# Fitting a nanobody to an aphid L-dopachrome isomerase

A phenylalanine on a helix marks this site on the L-dopachrome isomerase of Aphidomorpha. Around it lie two aspartates, a tyrosine from a second helix and a loop carrying a pair of lysines.

Target sequence: MSYTIDTNLAASQVPDGFLSDTSDFLCALFDRPKKVIMGQLRSGQEFDFSGSTDNCVVMNLTRGSLRPNTTTDEEAIERYVAAISEYLQNALGVPKSRIMIFYYEHDMALIGNNGRTLKRIWSEIGTFPSD

Starting nanobody: EVQLVESGGGVVQPGGSLRLSCAASGSIASFRAMYWYRQAAGIERELIATILSSRTIVYVDSVKGRFTISRDNSENTMYLQMNSLRAEDTGLYYCAAYPYDNPEGPAYWGQGTLVTVSS

Co-folded model of the target and the binder:
Amino acid sequence: MSYTIDTNLAASQVPDGFLSDTSDFLCALFDRPKKVIMGQLRSGQEFDFSGSTDNCVVMNLTRGSLRPNTTTDEEAIERYVAAISEYLQNALGVPKSRIMIFYYEHDMALIGNNGRTLKRIWSEIGTFPSD
Amino acid sequence: EVQLVESGGGVVQPGGSLRLSCAASGSIASFRAMYWYRQAAGIERELIATILSSRTIVYVDSVKGRFTISRDNSENTMYLQMNSLRAEDTGLYYCAAYPYDNPEGPAYWGQGTLVTVSS
Repeated sequence: MSYTIDTNLAASQVPDGFLSDTSDFLCALFDRPKKVIMGQLRSGQEFDFSGSTDNCVVMNLTRGSLRPNTTTDEEAIERYVAAISEYLQNALGVPKSRIMIFYYEHDMALIGNNGRTLKRIWSEIGTFPSD
Repeated sequence: EVQLVESGGGVVQPGGSLRLSCAASGSIASFRAMYWYRQAAGIERELIATILSSRTIVYVDSVKGRFTISRDNSENTMYLQMNSLRAEDTGLYYCAAYPYDNPEGPAYWGQGTLVTVSS
């Protein structure tokens, strides 16, 4: 699982340990080990968000899947988005109306780590994390 | 080695209250994050409340305003105060924590405590 957080908050406005906290929260929300997550923060970015330069956040969240875009229910996605929006508002002080979240599923055959695809790695141990 | 032990589950009427405890055998100040999950019969367990190392607290919508997570480092205990309980709150409640000293390891889990809200 990977994520990027882009914000016009200055680096000094982002709490210490924000990336570690965000990764801990997402691992708990999606029931995944922290070792399978990568996160990136980009602060101090320039934004026009609905015609305003007020504080905002854009998050891109990608999960590895063996069967991408066959999500079991939209109600789960709604719960995830609600929880992540609550987290970001509480952590950064940005109102939910200025938080946009893009949720993606990505084929594990198209993700590489340690010189190999994730699909290949997991097929050799007989366990798939998304199944 | 750290162990987590939940307690405080039981049978309660709708509208009632319960306080769950998650006692740690080591100092909970050594944990970055602590969590409450619940599992209803036939459903995967779900995260319901989080307290992070920055003291950021997050609730899922279904419990927000009714449940309060807290931690007391001097007692090595995390709590979940559950008010205005509903039948849909029935389930097995687990605590979990991530230690600072093994961030790549699995979370530590309690055994669970059963909450039954019977009408």

All structures and outcomes here were computed from models of the interface, not measured. Residues are numbered sequentially along each chain, without an antibody numbering scheme.

At the start, the binder's CDR2 loop lay against the target's D21, F25 and Y87, while CDR1 met D24 and A28. The binder's framework also reached target A28, L29 and E86. Each design was made from the best design so far and compared with it.

Design 1. T56→S + E104→Y changed a CDR2 threonine that rested on target Y87, N90 and A91, and a CDR3 glutamate that grazed target K35. The pair ranked far lower. No reliable binding arrangement emerged, so contacts could not show whether the missing methyl group or the added ring was responsible.

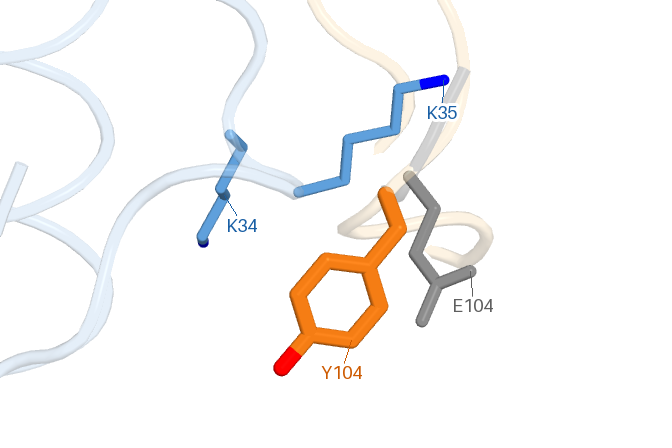
E104→Y overlaid on the earlier pose near target K34 and K35, with the old side chain gray, the new one orange and target residues blue. These views use one predicted model apiece and draw its polar contacts as dashes; the text follows the consensus of the predictions, so the two can differ.

Design 2. T56→Y + Y98→V replaced the same threonine, along with a CDR3 tyrosine that brushed the target's C27 and R32. The result was a large predicted loss. The binder could not be placed with confidence. A ring at position 56 may have crowded the target helix, but neither swap was tested alone.

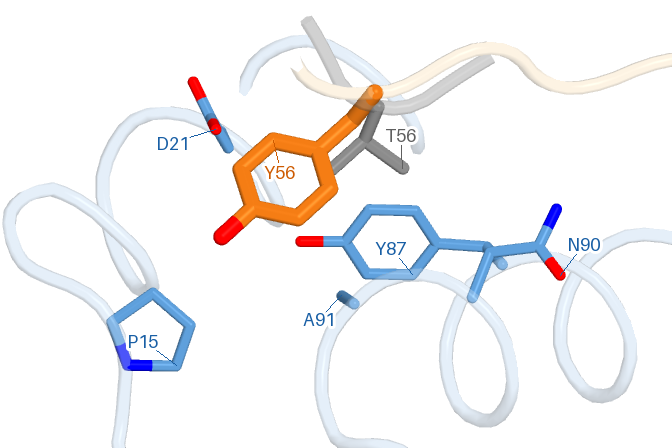
T56→Y overlaid on the earlier pose, beside target Y87, N90 and A91.

Design 3. V58→I added one carbon to a CDR2 valine nestled against target F25, E86 and Y87. This was predicted to be severely damaging. The model gave no dependable complex. Since both side chains are branched and hydrophobic, lack of room was the likeliest cause.

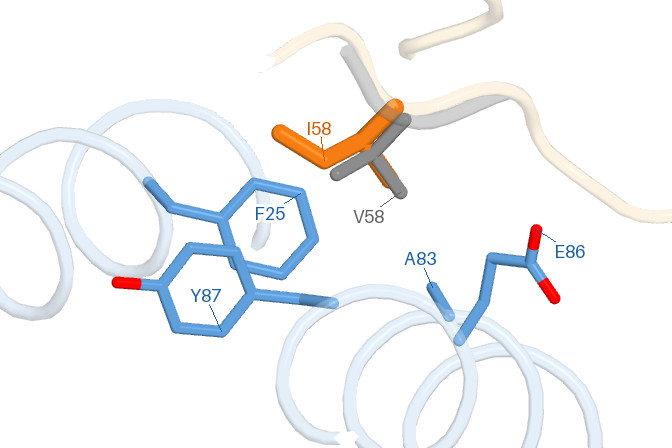
V58→I with target F25, A83, E86 and Y87.

Design 4. Y98→L + Y100→D removed two CDR3 tyrosines, the first just reaching target C27 and R32, the second making no lasting contact. The design ranked higher, and both swaps were carried forward. L98 settled against target D24, while D100 found no steady partner. The binder's R32 and A33 lost their packing against target K34 and D24, respectively. Leucine may have fitted better than the bulky ring, though its share cannot be separated from the aspartate's.

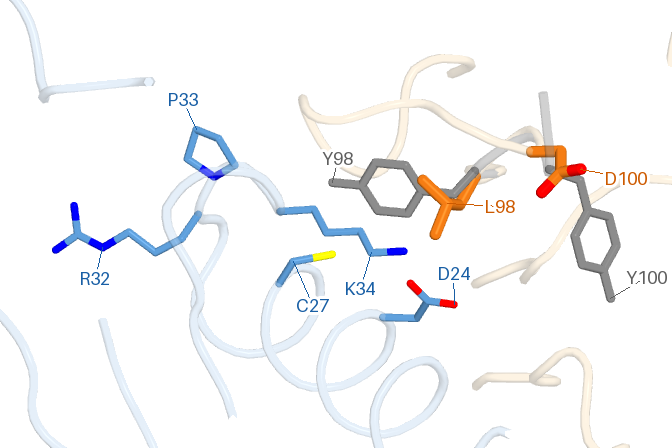
Y98→L + Y100→D with target D24, C27, R32, P33 and K34.

Design 5. R32→S shortened a CDR1 arginine that formed a salt bridge with target D24 but sat near the positive target K34. The swap was predicted to be tolerated, with essentially no change in rank, and arginine stayed. Serine hydrogen-bonded to D24, and a backbone hydrogen bond between binder S54 and target D21 disappeared. Relief from charge repulsion may have offset the lost salt bridge.

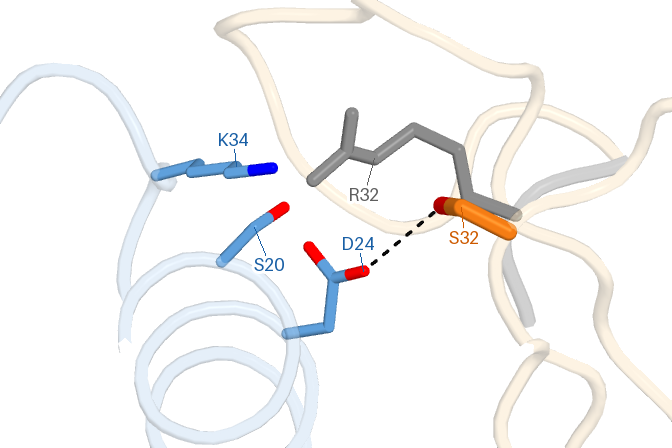
The binder's R32→S with target S20, D24 and K34.

Design 6. Y35→F + P106→T altered a CDR1 tyrosine that lay on target A28 and hydrogen-bonded to the backbone of D24, plus a CDR3 proline that skimmed target C27. Together they brought a predicted gain and were kept. F35 still covered A28, and T106 had no consistent contact. Binder R32 gained packing against D24, while S53 lost its hydrogen bond to target D21. The tyrosine hydroxyl thus seemed dispensable, although the contacts did not reveal which swap helped.

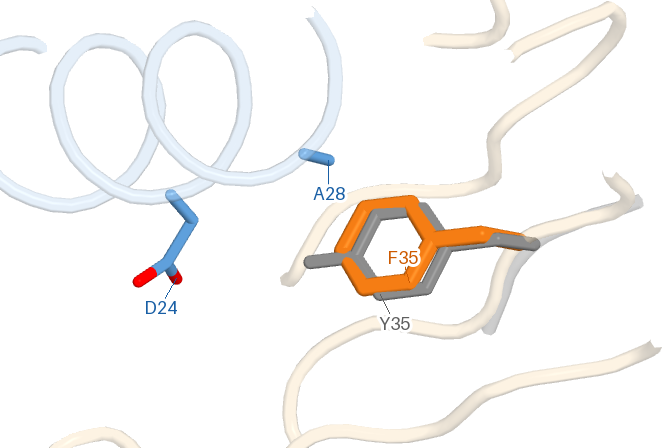
Y35→F with target D24 and A28.

Design 7. T56→V exchanged a hydroxyl for a methyl on the CDR2 residue facing target Y87, N90 and A91. It was expected to enhance affinity, and it joined the best design so far. Valine kept the same neighbours, though a backbone hydrogen bond from binder S54 to target D21 was lost. With nearly the shape of threonine, valine probably offered a better nonpolar match to the tyrosine ring and the alanine.

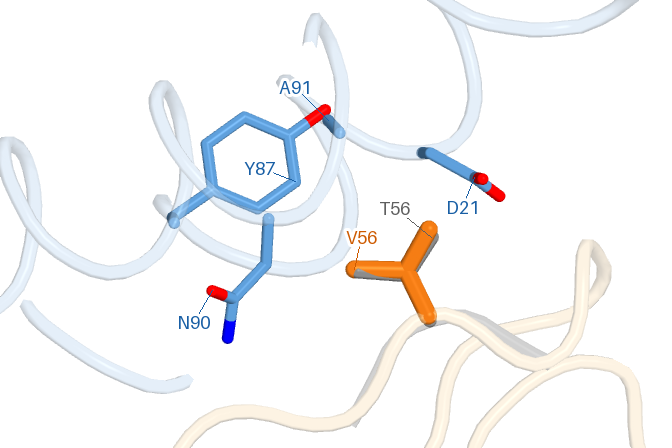
T56→V with target D21, Y87, N90 and A91.

Design 8. L52→N + E104→M replaced a CDR2 leucine lying across target D21, F25 and Y87, and the CDR3 glutamate, which by now formed a salt bridge with target K35. A large predicted loss followed. N52 only grazed D21, and M104 leaned on K35 without a charge to pair with it. Losing the hydrophobic cover, the ion pair or both probably outweighed a new salt bridge between binder R45 and target D31.

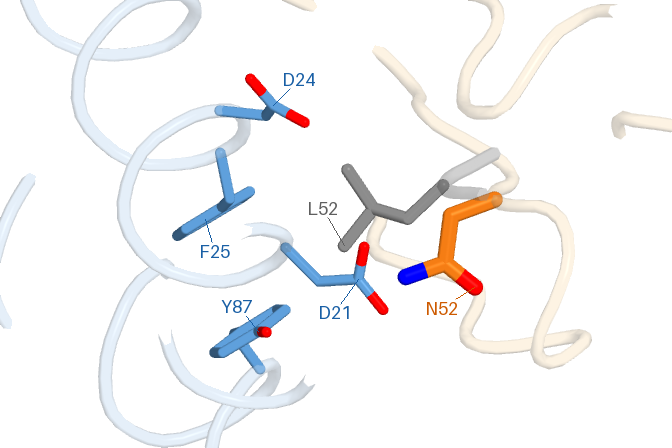
L52→N with target D21, D24, F25 and Y87.

Design 9. A33→K + S53→Y enlarged a CDR1 alanine that sat against target D24 and a CDR2 serine in faint contact with target D21. The combination was expected to hurt badly. Its position on the target was uncertain. Lysine might seem a natural partner for aspartate, but one or both larger side chains may have lacked space.

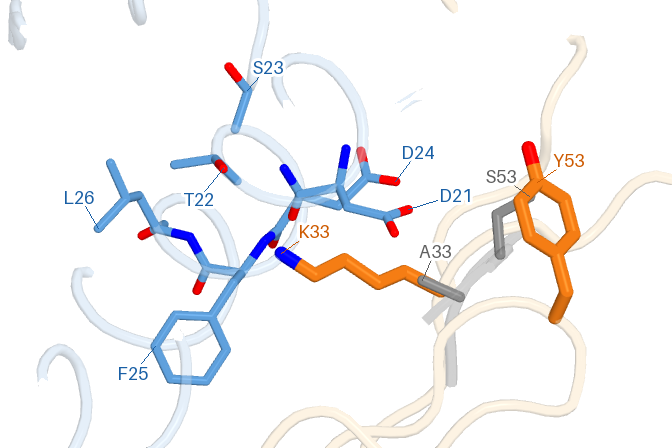
A33→K + S53→Y overlaid on the earlier pose, along target D21 to L26.

Design 10. L52→W + S54→D changed the leucine over target D21, F25 and Y87, and a CDR2 serine hydrogen-bonded to D21. This design ranked much lower. Tryptophan kept the leucine's partners and added target D24, but D54 made no stable contact, and binder V56 came away from target Y87 and A91. The large ring may have displaced CDR2, or D54 may have been repelled by D21. New salt bridges from binder R32 and R45 to target D21 and D31 did not compensate.

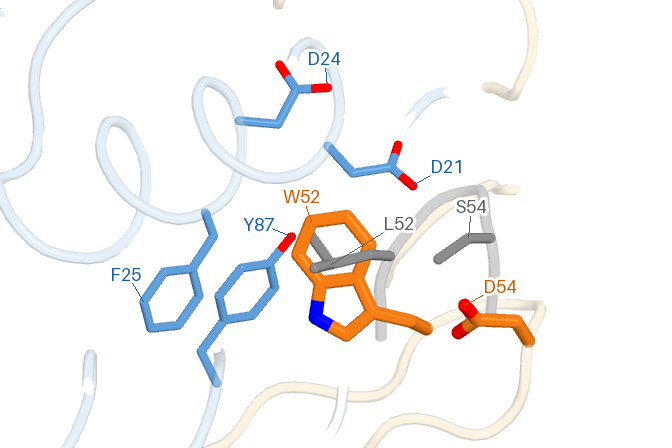
L52→W + S54→D with target D21, D24, F25 and Y87.

Design 11. R32→N + A33→Y changed two CDR1 neighbours resting on target D24, where the arginine also made its salt bridge and hydrogen-bonded to target S20. The swaps were expected to reduce affinity sharply. No trustworthy pose was found. Because serine had been tolerated at position 32, suspicion fell more on the bulky tyrosine, without proof.

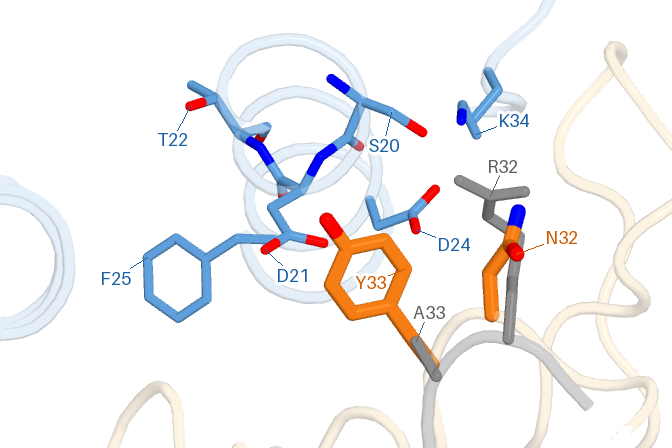
R32→N + A33→Y overlaid on the earlier pose, near target S20, D21, D24, F25 and K34.

Design 12. L52→H + G105→Y again replaced the leucine on target D21, F25 and Y87, this time along with a CDR3 glycine bonded backbone to backbone with target K34. The predicted loss was large. H52 touched D21, D24 and F25 but missed Y87, while Y105 lay on target P33 without the glycine's hydrogen bond. Either the more polar ring at 52 or the disturbed CDR3 backbone could have been to blame.

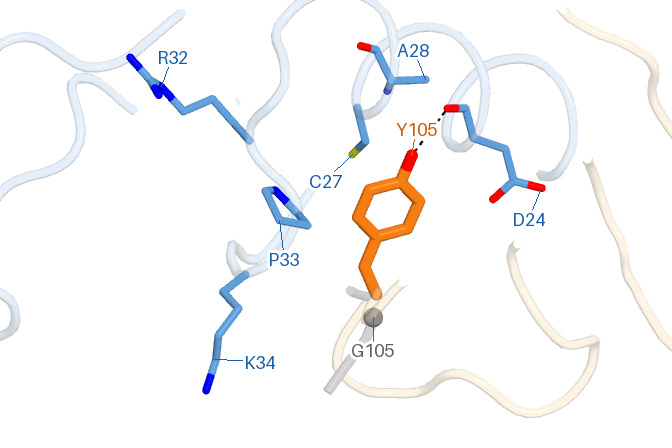
G105→Y with target C27, A28, P33 and K34.

Design 13. T50→P put proline in place of a CDR2 threonine that touched target F25. It ranked far below the best design so far. Proline still touched F25, and binder S53 and S54 gained backbone hydrogen bonds to target D21, but V56 and L98 lost their contacts with target N90 and C27. Proline restricts the backbone and lacks an amide hydrogen, so it may have distorted the strand supporting CDR2.

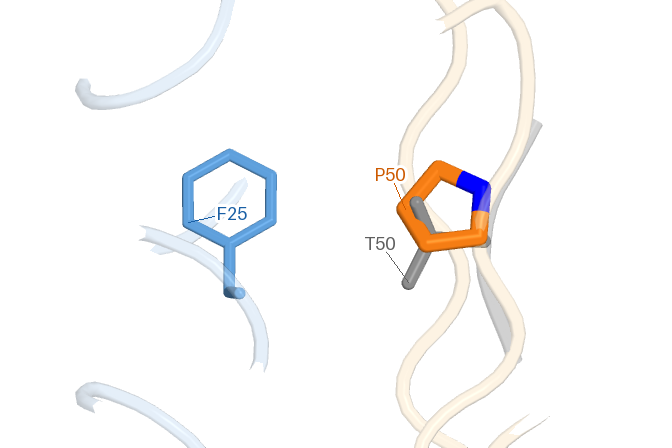
T50→P with target F25.

Design 14. T106→N changed a CDR3 threonine that had come to rest on target P33. The prediction was neutral, and threonine was retained. Asparagine hardly reached P33, which suggested that this contact contributed little.

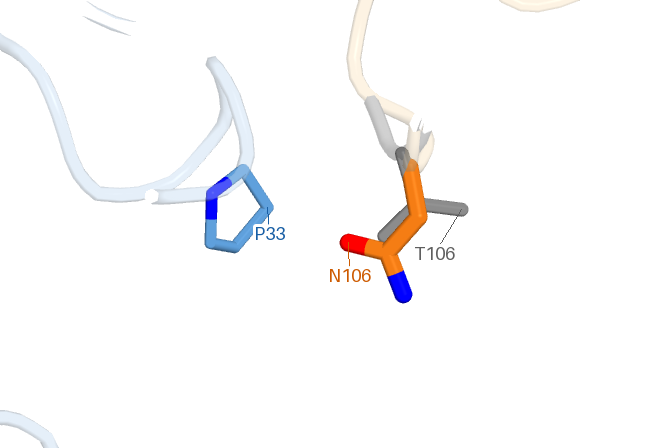
T106→N with target P33.

Design 15. S54→I + G105→A replaced the serine hydrogen-bonded to target D21 and the glycine bonded to the backbone of target K34. The pair was predicted to be highly damaging. I54 pressed a nonpolar side chain against D21, and A105 only brushed P33 and K34. Binder S53 picked up a hydrogen bond to D21 and P103 bonded to the backbone of K34 and K35, while Y37 lost its packing on target A28. These replacements apparently did not make up for the original contacts, though either swap could have driven the loss.

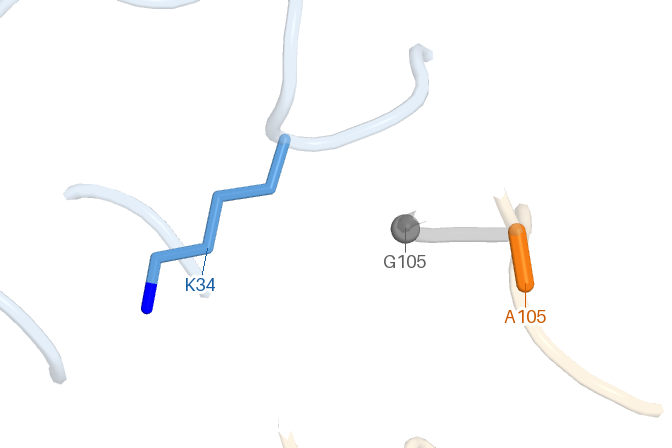
G105→A with target K34.

Design 16. F35→Y + V56→I restored the hydroxyl to the ring on target A28 and lengthened the valine on target Y87, N90 and A91. The design ranked lower. Y35 regained its hydrogen bond to the D24 backbone, but I56 lost N90, and binder L52 and L98 slipped off target F25 and C27. Isoleucine may have been too long for this spot, although the tyrosine could also have contributed.

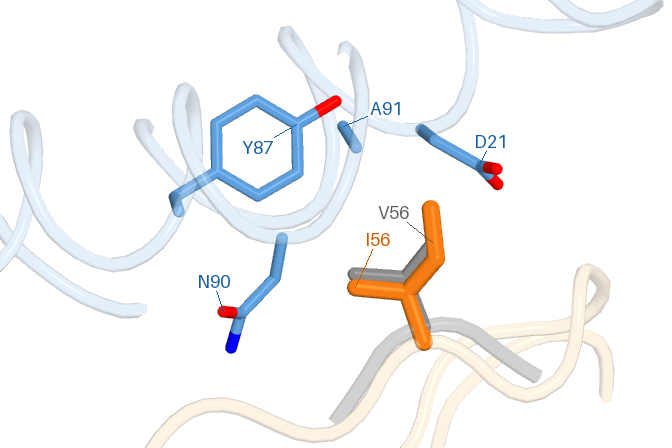
V56→I with target D21, Y87, N90 and A91.

Design 17. L52→V trimmed the leucine spanning target D21, F25 and Y87. On its own, this produced a large predicted loss. Valine reached only D21. Binder S54 lost its hydrogen bond to that aspartate, while S53 and R55 made new polar contacts with it. Being hydrophobic was apparently not enough, and position 52 probably needed leucine's length and shape to cover both aromatic rings.

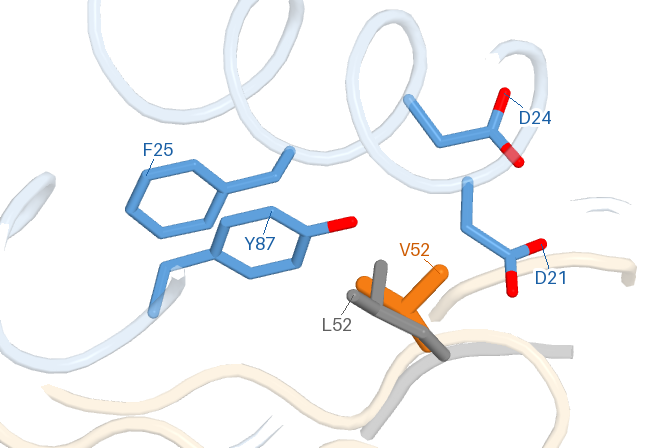
L52→V with target D21, D24, F25 and Y87.

The best design overall was design 7, carrying Y35→F + T56→V + Y98→L + Y100→D + P106→T. It ranked far higher than the start, and its interface was predicted with confidence.

Final sequence: EVQLVESGGGVVQPGGSLRLSCAASGSIASFRAMFWYRQAAGIERELIATILSSRVIVYVDSVKGRFTISRDNSENTMYLQMNSLRAEDTGLYYCAALPDDNPEGTAYWGQGTLVTVSS

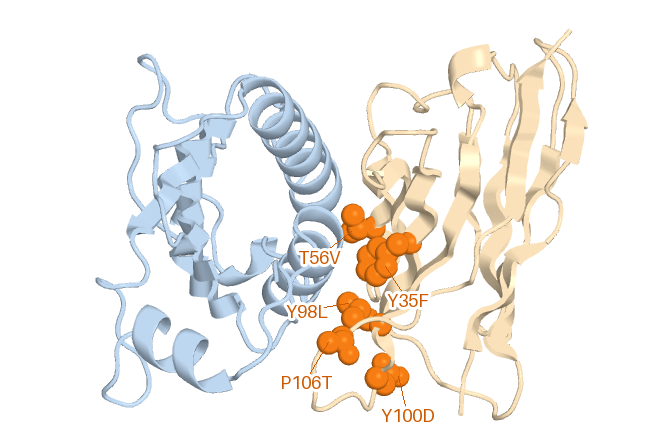
The final complex, with the target pale blue, the binder pale orange and side chains that differ from the start as orange spheres.

Against this target, the predictions favor closely sized, mostly nonpolar CDR2 side chains over F25 and Y87: threonine at binder position 50, leucine at 52, and valine at 56 and 58. Single swaps support each of these choices. Binder F35, Y37 and L47 cover target A28, and L98 meets D24 and C27, though F35 and L98 were only judged alongside other swaps.

Around that core, the models favor keeping a small hydrogen-bond donor at binder position 54 for target D21, alanine at 33 against D24, glycine at 105 for the K34 backbone and glutamate at 104 for K35. These preferences rest on paired swaps and are less certain. Binder positions 32 and 106 each tolerated a small polar alternative. The clearest things to avoid are proline at 50, a shorter side chain at 52 and extra bulk at 58, where even one added carbon was predicted to be very costly.